Binder mutants against the bacterial RNA-binding protein Hfq

Target, Hfq: MSKGSQNNVQDVFLNIIRRDKVPVTIFLVNGVKLQGTVIAFDNFAVMLKNHVVQMIYKHAISTVMPSRTVQLYSAPDEEEGVPST

Starting minibinder: SSEEEELAELIRKPIFLAPNGDIIAIDRLEFKKLSKNELLVKVYAVNLKTGKDEEYEIRVKVKNAKVDEYSDEELHELMLEVRKKLREEIKKKQ

Predicted structure:
């Protein structure tokens, strides 16, 4: 878990996908494809929802592909109370 | 504190040491609500000792079965029960 010096673009990306409920396809390293929306994530895993909820460990993920273009810019900063980490 | 975060991370980590000495690497968990207080959990894993894919299906009792967002504390408690039931299920197979 590298925290100190990394630009955490992946967390920004995942947070936008979660916030905007962008449908995604998650490609697993073993060739499995899963589709749904990201409802939560942390340092270890991504939670994906469709007809069921799956907790998918990041080591098993090859690619997270959104169904549409995702803007990395966000609306003006909003008070949240819980930082993205 | 960082020690408390490390302990919580250990419970959520995908590596599970089975009672028979096998090391199970969990790829994903699938949660399905069976009732107000029960989840069906499918575990997709790789046995690192044998190199084989393994799947387990366990039933976990919870205070409020849901298939949406879990708080950190709720997820912690859920994962404790999952690991407990998975240990029991692996023991039955071996």
């Amino acid at each position: 878990m590298s925290k100190g010096s990394q630009n955490n673009v992946q967390d920004v990306f995942l947070n936008i996908i979660r916030r905007d409920k962008v449908p995604v396809t998650i490609f697993l390293v073993n060739g499995v494809k899963l589709q749904g929306t990201v409802i939560a994530f942390d340092n270890f895993a991504v939670m994906l929802k469709n007809h069921v909820v799956q907790m998918i460990y990041k080591h098993a993920i090859s690619t997270v592909m959104p169904s549409r273009t995702v803007q990395l810019y966000s609306a003006p900063d909003e008070e949240e109370g819980v930082p993205s980490t | 504190s960082s020690e408390e975060e490390e302990l919580a991370e250990l419970i959520r980590k995908p590596i599970f040491l089975a009672p028979n000495g096998d090391i199970i690497a969990i790829d994903r968990l699938e949660f399905k609500k069976l009732s107000k207080n029960e989840l069906l959990v499918k575990v997709y894993a790789v046995n690192l000792k044998t190199g084989k894919d393994e799947e387990y299906e366990i039933r976990v009792k919870v205070k409020n079965a849901k298939v949406d967002e879990y708080s950190d504390e709720e997820l912690h408690e859920l994962m404790l029960e999952v690991r407990k039931k998975l240990r029991e299920e692996i023991k039955k197979k071996q």

All structures and outcomes described here came from computational predictions, and none was measured in an experiment.

The first mutant, R28H with L75Y, was predicted to bind far more weakly than the starting design, which served as the reference until a mutant bettered it. Binder R28 had hydrogen-bonded to target Q54 and rested on target I56, while L75, in the binder's second helix, had grazed target M55. The mutant could not be placed reliably on Hfq, so the cause was unclear, and both replacements were dropped.

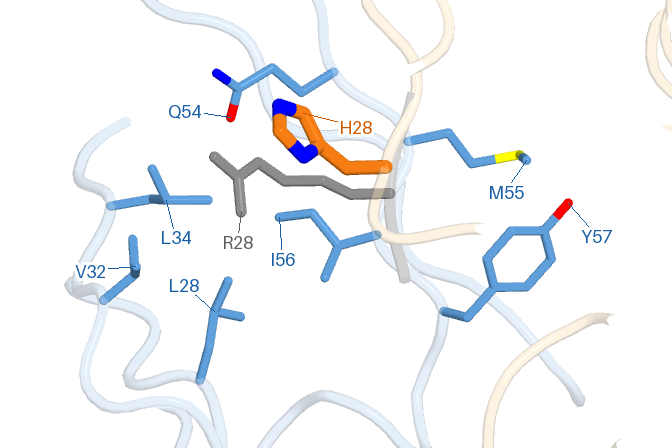
R28H beside target Q54 and I56, with the old side chain in gray, the new one in orange and target residues in blue. Each close-up shows one of several predicted models, with close polar atoms joined by dashes; a bond that most other predictions lack is treated as absent in the text.

Relative to the reference, F31N with K32Y seemed to strongly disfavor complex formation in the model. In the binder's second strand, F31 had paired its backbone with target V53 and laid its ring against target V53 and M55, while K32 had leaned on target V52. No dependable arrangement emerged for the mutant. A small polar asparagine plausibly suited that greasy patch poorly, though the tyrosine may have contributed.

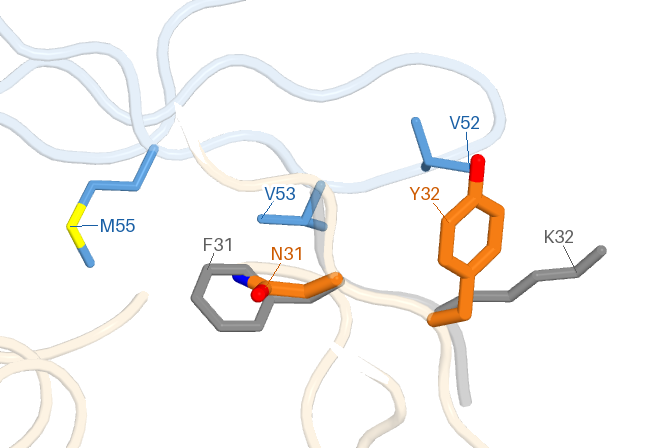
F31N and K32Y near target V52, V53 and M55.

Mutant P14R with D27P showed a large loss in predicted affinity. Binder loop residue P14 had sat against target Y57 and H59. Binder D27 had paired backbones with target Y57, hydrogen-bonded to H59 and touched A60. The new binding geometry was uncertain, but proline lacks an amide hydrogen and fits strands badly, so it may have disrupted the pairing.

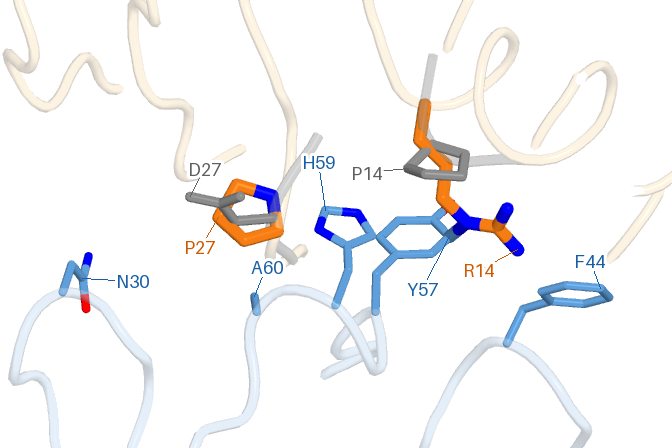
P14R and D27P around target Y57, H59 and A60.

R28L with F31D was predicted to weaken binding greatly, and no trustworthy complex resulted. Leucine could not supply the side-chain hydrogen bond from binder R28 to target Q54, and aspartate put a charge where binder F31 had covered target V53 and M55. Either could have been costly.

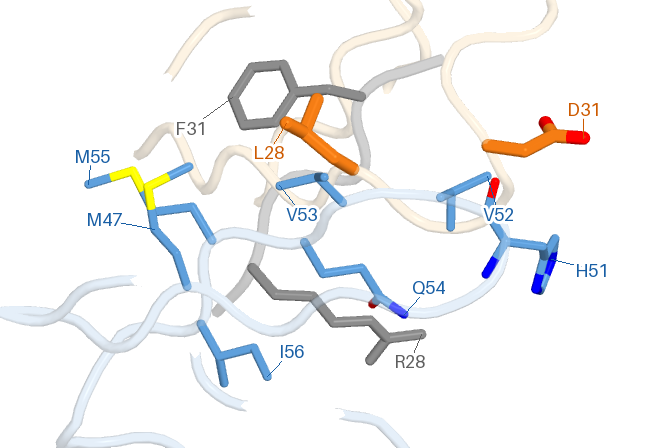
R28L and F31D laid onto the reference's pose, near target V53, Q54, M55 and I56.

Compared with the reference, R28K with E30Y appeared to make the modelled complex much less favorable. Binder E30 had lain against target V52 and Q54, and binder R28 had also engaged Q54. Lysine kept the positive charge without arginine's reach or branched hydrogen-bonding group, and tyrosine added bulk. With the mutant's placement unresolved, neither could be singled out.

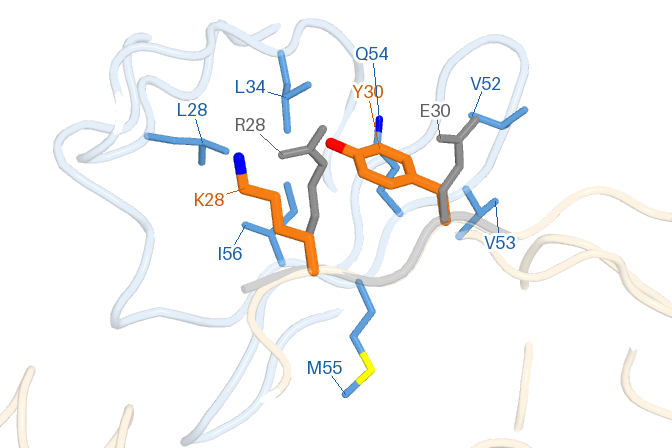
R28K and E30Y overlaid on the reference's pose, beside target V52, Q54 and I56.

Mutant I26V with K32H gave a gain in predicted affinity and became the reference. Binder V26, like the larger isoleucine, rested on target Y57 and made a backbone hydrogen bond to target H59. Binder H32 only brushed target V52, where lysine had packed, and binder E30 also let go of V52. These contacts did not explain the gain.

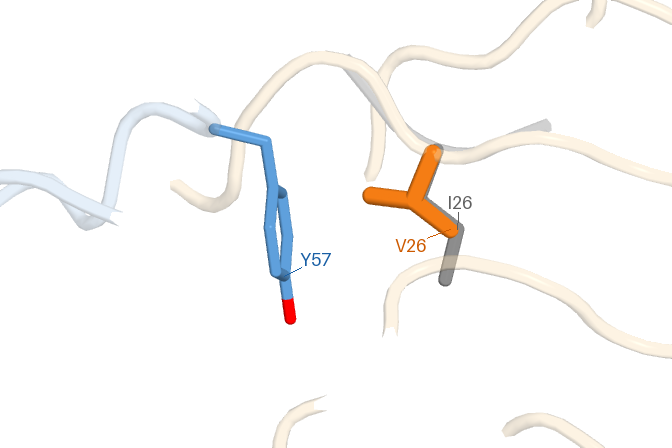
I26V next to target Y57.

D27N with F31M was predicted to weaken binding relative to this new reference. Both binder positions kept their backbone pairing, but N27 lost the hydrogen bond to target H59, and M31 lost the side-chain contact with target V53. Binder L75 also came off target M55. Strand pairing alone was apparently insufficient.

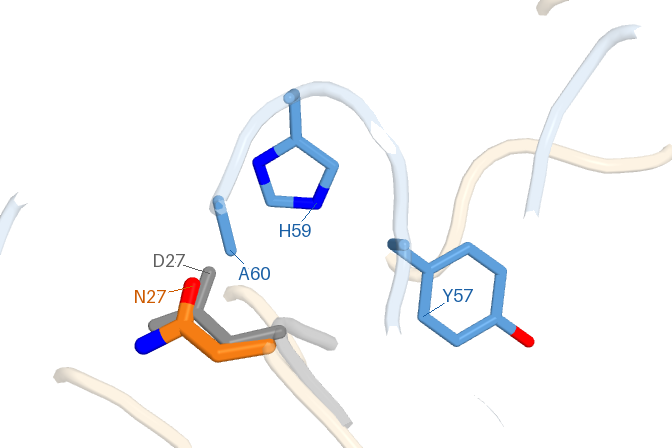
D27N among target Y57, H59 and A60.

Relative to the reference, R12E with E30D seemed to leave predicted complex formation about the same, and was not kept. In the binder's first helix, R12 had formed a salt bridge with target D42 and a backbone hydrogen bond to target Y57, whereas E12 merely skimmed Y57. Binder D30 gained a hydrogen bond to target Q54 as binder R28 lost its own. The salt bridge therefore looked dispensable, and Q54 may simply have exchanged partners.

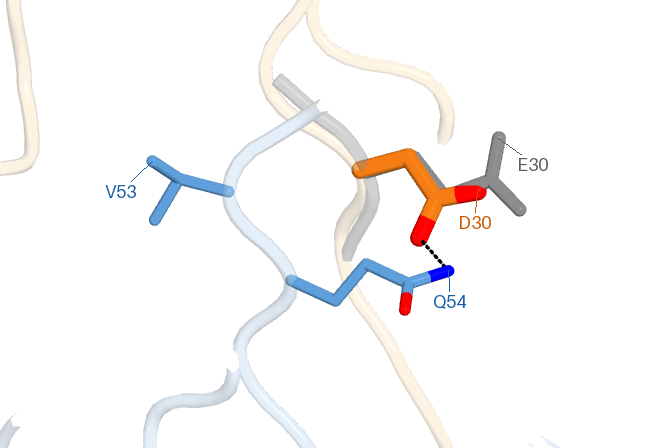
E30D beside target V53 and Q54.

Mutant R28M with L29Q suffered a large loss in computed affinity. Binder M28 lay against target Q54 and I56 without arginine's hydrogen bond, although binder E30 formed one to Q54. Binder Q29 stayed paired with the backbone of target M55 but traded leucine's packing there for contact and a hydrogen bond with target Y57. Binder L75 left M55 too, suggesting that new polar bonds could not repay lost hydrophobic contact.

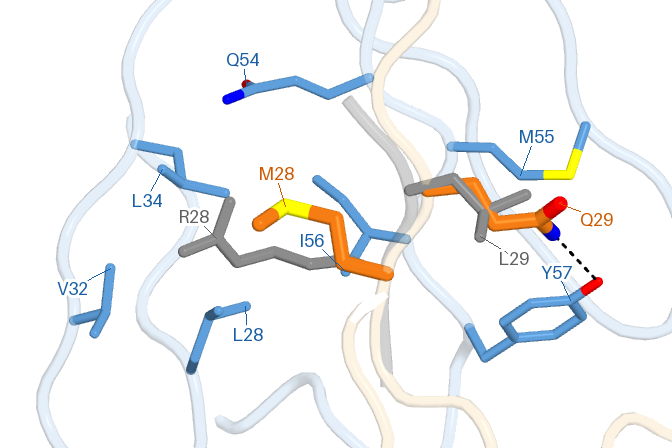
R28M and L29Q along target Q54, M55, I56 and Y57.

L29V with E30Y was predicted to weaken binding sharply. Binder V29 retained the backbone bond to target M55, but its shorter side chain no longer packed there. Binder Y30 touched target V52 as well as Q54. Loss of the leucine contact was again a likely cause, although an unfavorable effect of tyrosine could not be excluded.

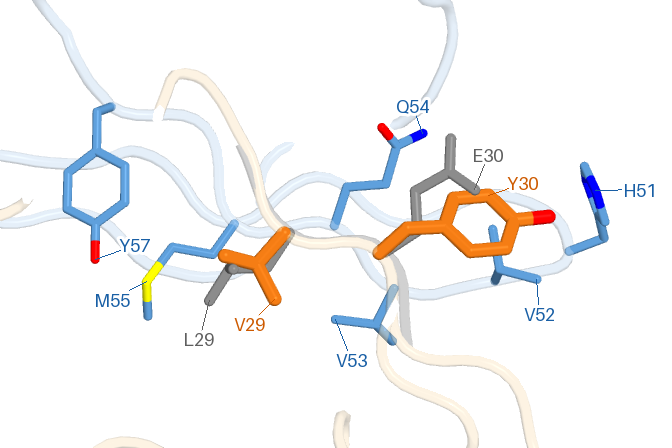
L29V and E30Y facing target V52, Q54 and M55.

Against the reference, R28S with L29M seemed to strongly disfavor the modelled complex. Binder S28 still touched target I56 but lacked the hydrogen bond to target Q54, and binder M29 held only the backbone bond to target M55. Even a hydrophobic substitute had failed to reproduce leucine's packing, which hinted that shape mattered here.

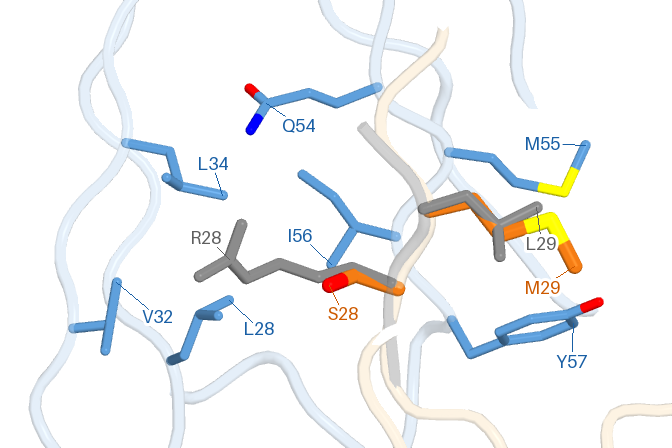
R28S and L29M near target Q54, M55 and I56.

Mutant D27I with R28F showed a loss in predicted affinity. Binder F28 spread over target L28, L34, Q54 and I56, and binder E30 took over hydrogen bonding to Q54. Binder I27 kept its backbone pairing and its contact with target A60 but lost the bond to target H59. Broader nonpolar coverage did not make this pair an improvement.

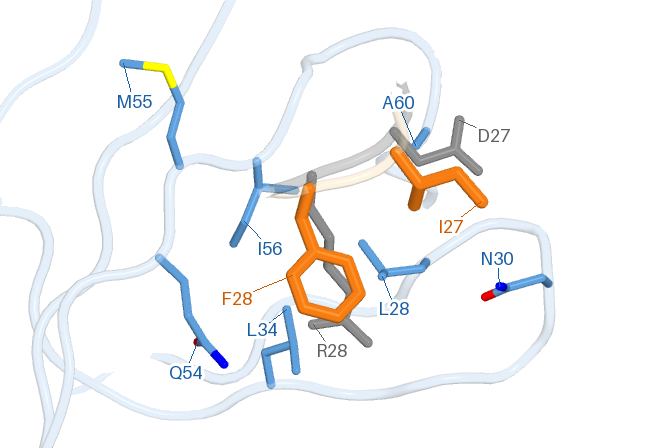
D27I and R28F with target L28, L34, Q54, I56 and A60.

K13R with H32W was expected, from the model, to weaken binding. Binder K13 had rested on target F44 from a loop, whereas R13 found no lasting partner. Binder W32 pressed more fully on target V52 than histidine had, while binder L75 lost target M47. The extra contact at V52 may have been worth less than those surrendered.

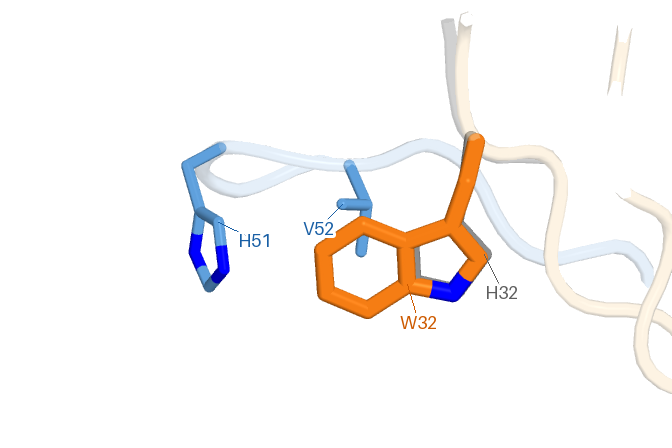
H32W beside target H51 and V52.

Relative to the reference, A25R with R83M seemed to favor complex formation in the prediction, and both were carried forward into a new reference. Neither binder position had consistently touched Hfq before. Now R25 lay against target H59, and M83, in the second helix, just reached target Y57. Binder I11 gained a backbone hydrogen bond to Y57, and binder R12 and F31 settled against target F44 and Q54, respectively. Arginine's length may have extended the interface, but the credit could not be divided between the replacements.

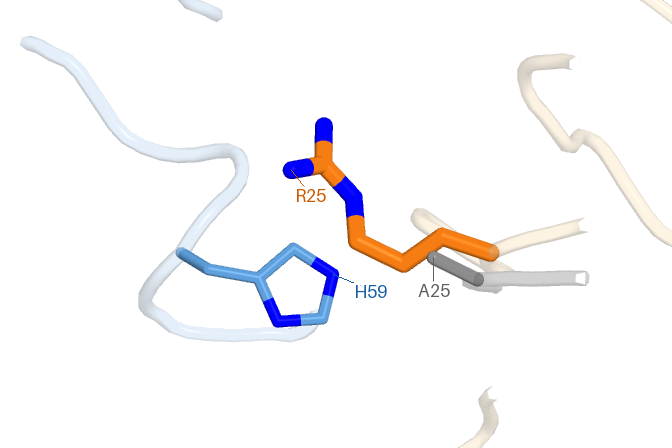
A25R next to target H59.

Mutant P14I with F31I brought a large loss in modelled affinity. Binder I14 kept target Y57 but lost target H59, and binder I31 kept its backbone bond while losing the packing on target V53 and Q54. The recently gained contacts of binder I11 and R12 vanished, as did a salt bridge from binder D68 to target K49. Isoleucine perhaps could not mimic proline's rigid turn, phenylalanine's broad ring, or both.

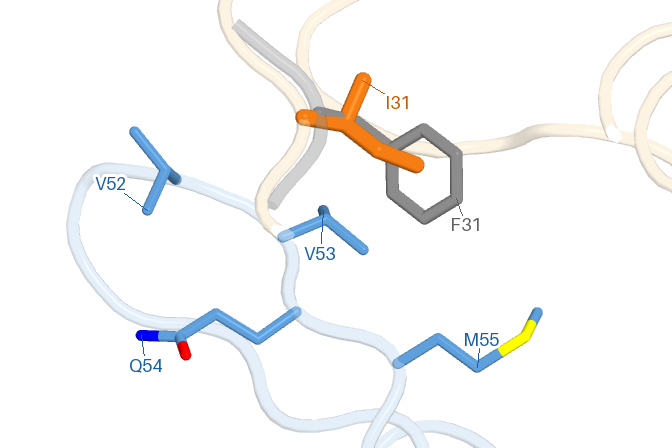
F31I among target V52, V53, Q54 and M55.

R12M with D27L was predicted to leave binding essentially unchanged, and the reference stood. Binder M12 rested on target F44 as arginine had. Binder L27 preserved the pairing with target Y57 and the contact with A60 but lost the hydrogen bond to H59, while binder F31 picked up target M55. That hydrogen bond thus seemed inessential, and unlikely by itself to explain the earlier losses involving position 27.

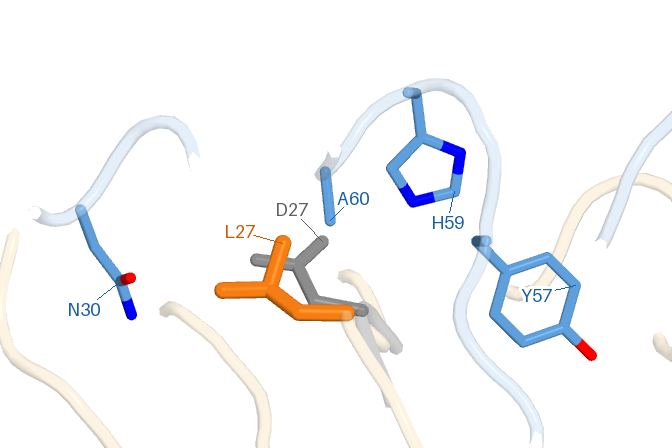
D27L near target Y57, H59 and A60.

Compared with the reference, R12Y with D72T appeared to leave computed complex formation largely unaffected, and was not adopted. Binder Y12 maintained the contact with target F44, binder position 72 had no persistent target partner before or after, and binder F31 again reached target M55. F44 seemed to accept an aromatic neighbor as readily as a long flexible one.

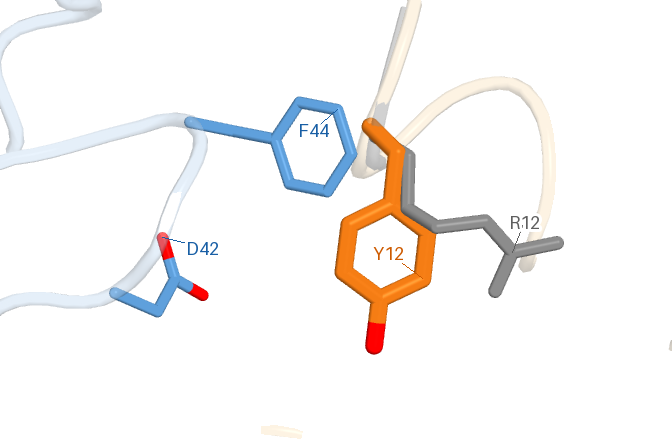
R12Y beside target D42 and F44.

Mutant R12F with L29S showed a steep fall in predicted affinity. Binder F12 still lay on target F44. Binder S29 kept only its backbone bond to target M55, and binder L75 lost its hold on that residue. Given the tolerance seen at position 12, putting a small polar serine in place of leucine was the likelier cause.

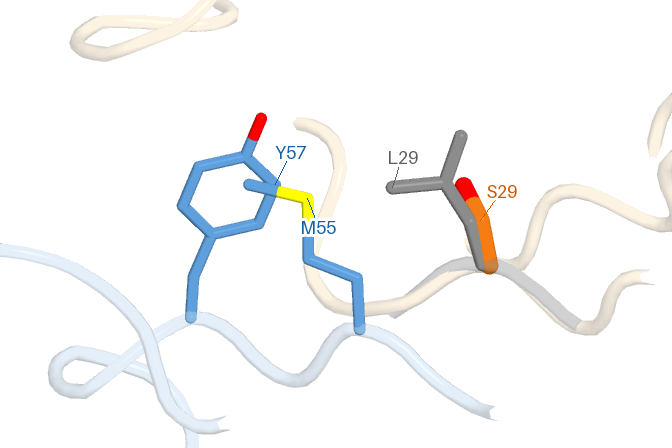
L29S facing target M55 and Y57.

I11L with V26F was predicted to leave binding about where it was, and was set aside. Binder L11 and F26 retained their backbone hydrogen bonds to target Y57 and H59, respectively, though F26 lost valine's packing on Y57. Target M55 gained binder F31 as a neighbor and lost binder L75. Both replaced positions may have tolerated change because their backbone bonds survived.

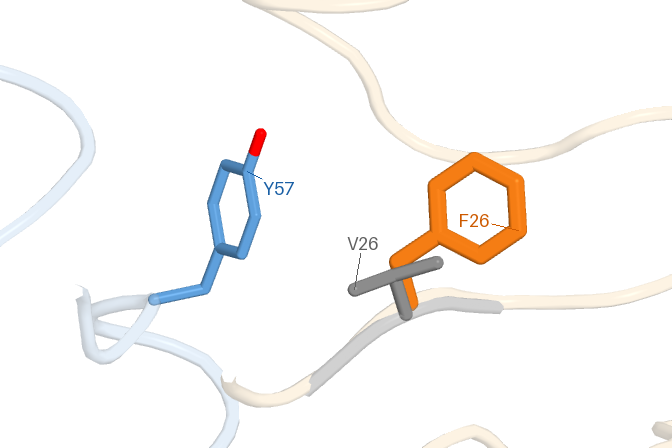
V26F next to target Y57.

The best design overall carried A25R, I26V, K32H and R83M. It was predicted to bind far better than the starting design, with a confidently modelled interface.

Final sequence: SSEEEELAELIRKPIFLAPNGDIIRVDRLEFHKLSKNELLVKVYAVNLKTGKDEEYEIRVKVKNAKVDEYSDEELHELMLEVMKKLREEIKKKQ

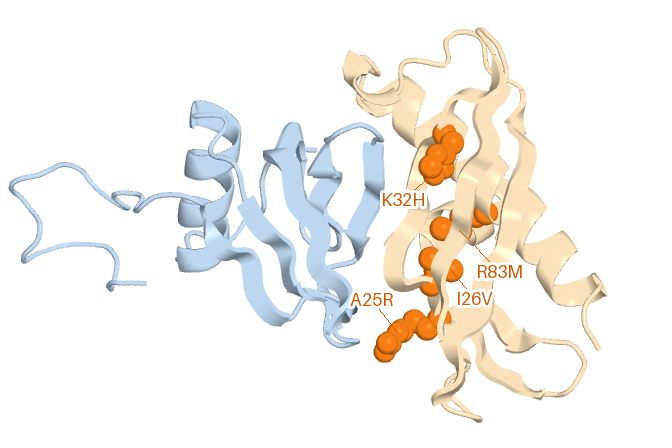
The whole final complex, with Hfq in pale blue, the binder in pale orange and side chains that differ from the start as orange spheres.

The predictions favored a binder whose second strand paired with Hfq through the backbones of positions 27, 29 and 31, opposite target Y57, M55 and V53. The clearest side-chain preferences were leucine at binder position 29, against target M55 and Y57, and phenylalanine at 31, against target V53 and Q54, with binder L75 and M79 adding hydrophobic cover over M55. Arginine also seemed preferred at binder position 28, where it could both lie along target L34 and I56 and hydrogen-bond to Q54. Every mutant that altered 28, 29 or 31 fared worse, although replacements always came in pairs, so each preference remained an inference.

Around that core, the predictions favored keeping binder P14 near target Y57 and H59, and adding R25 with M83 and V26 with H32. They allowed varied side chains at binder position 12, valine or phenylalanine at 26, aspartate or leucine at 27, and either acidic residue at 30. They argued against proline within the pairing strand, against polar, smaller or differently shaped residues at 29 and 31, and against adding contacts elsewhere at the expense of packing on target V53 and M55.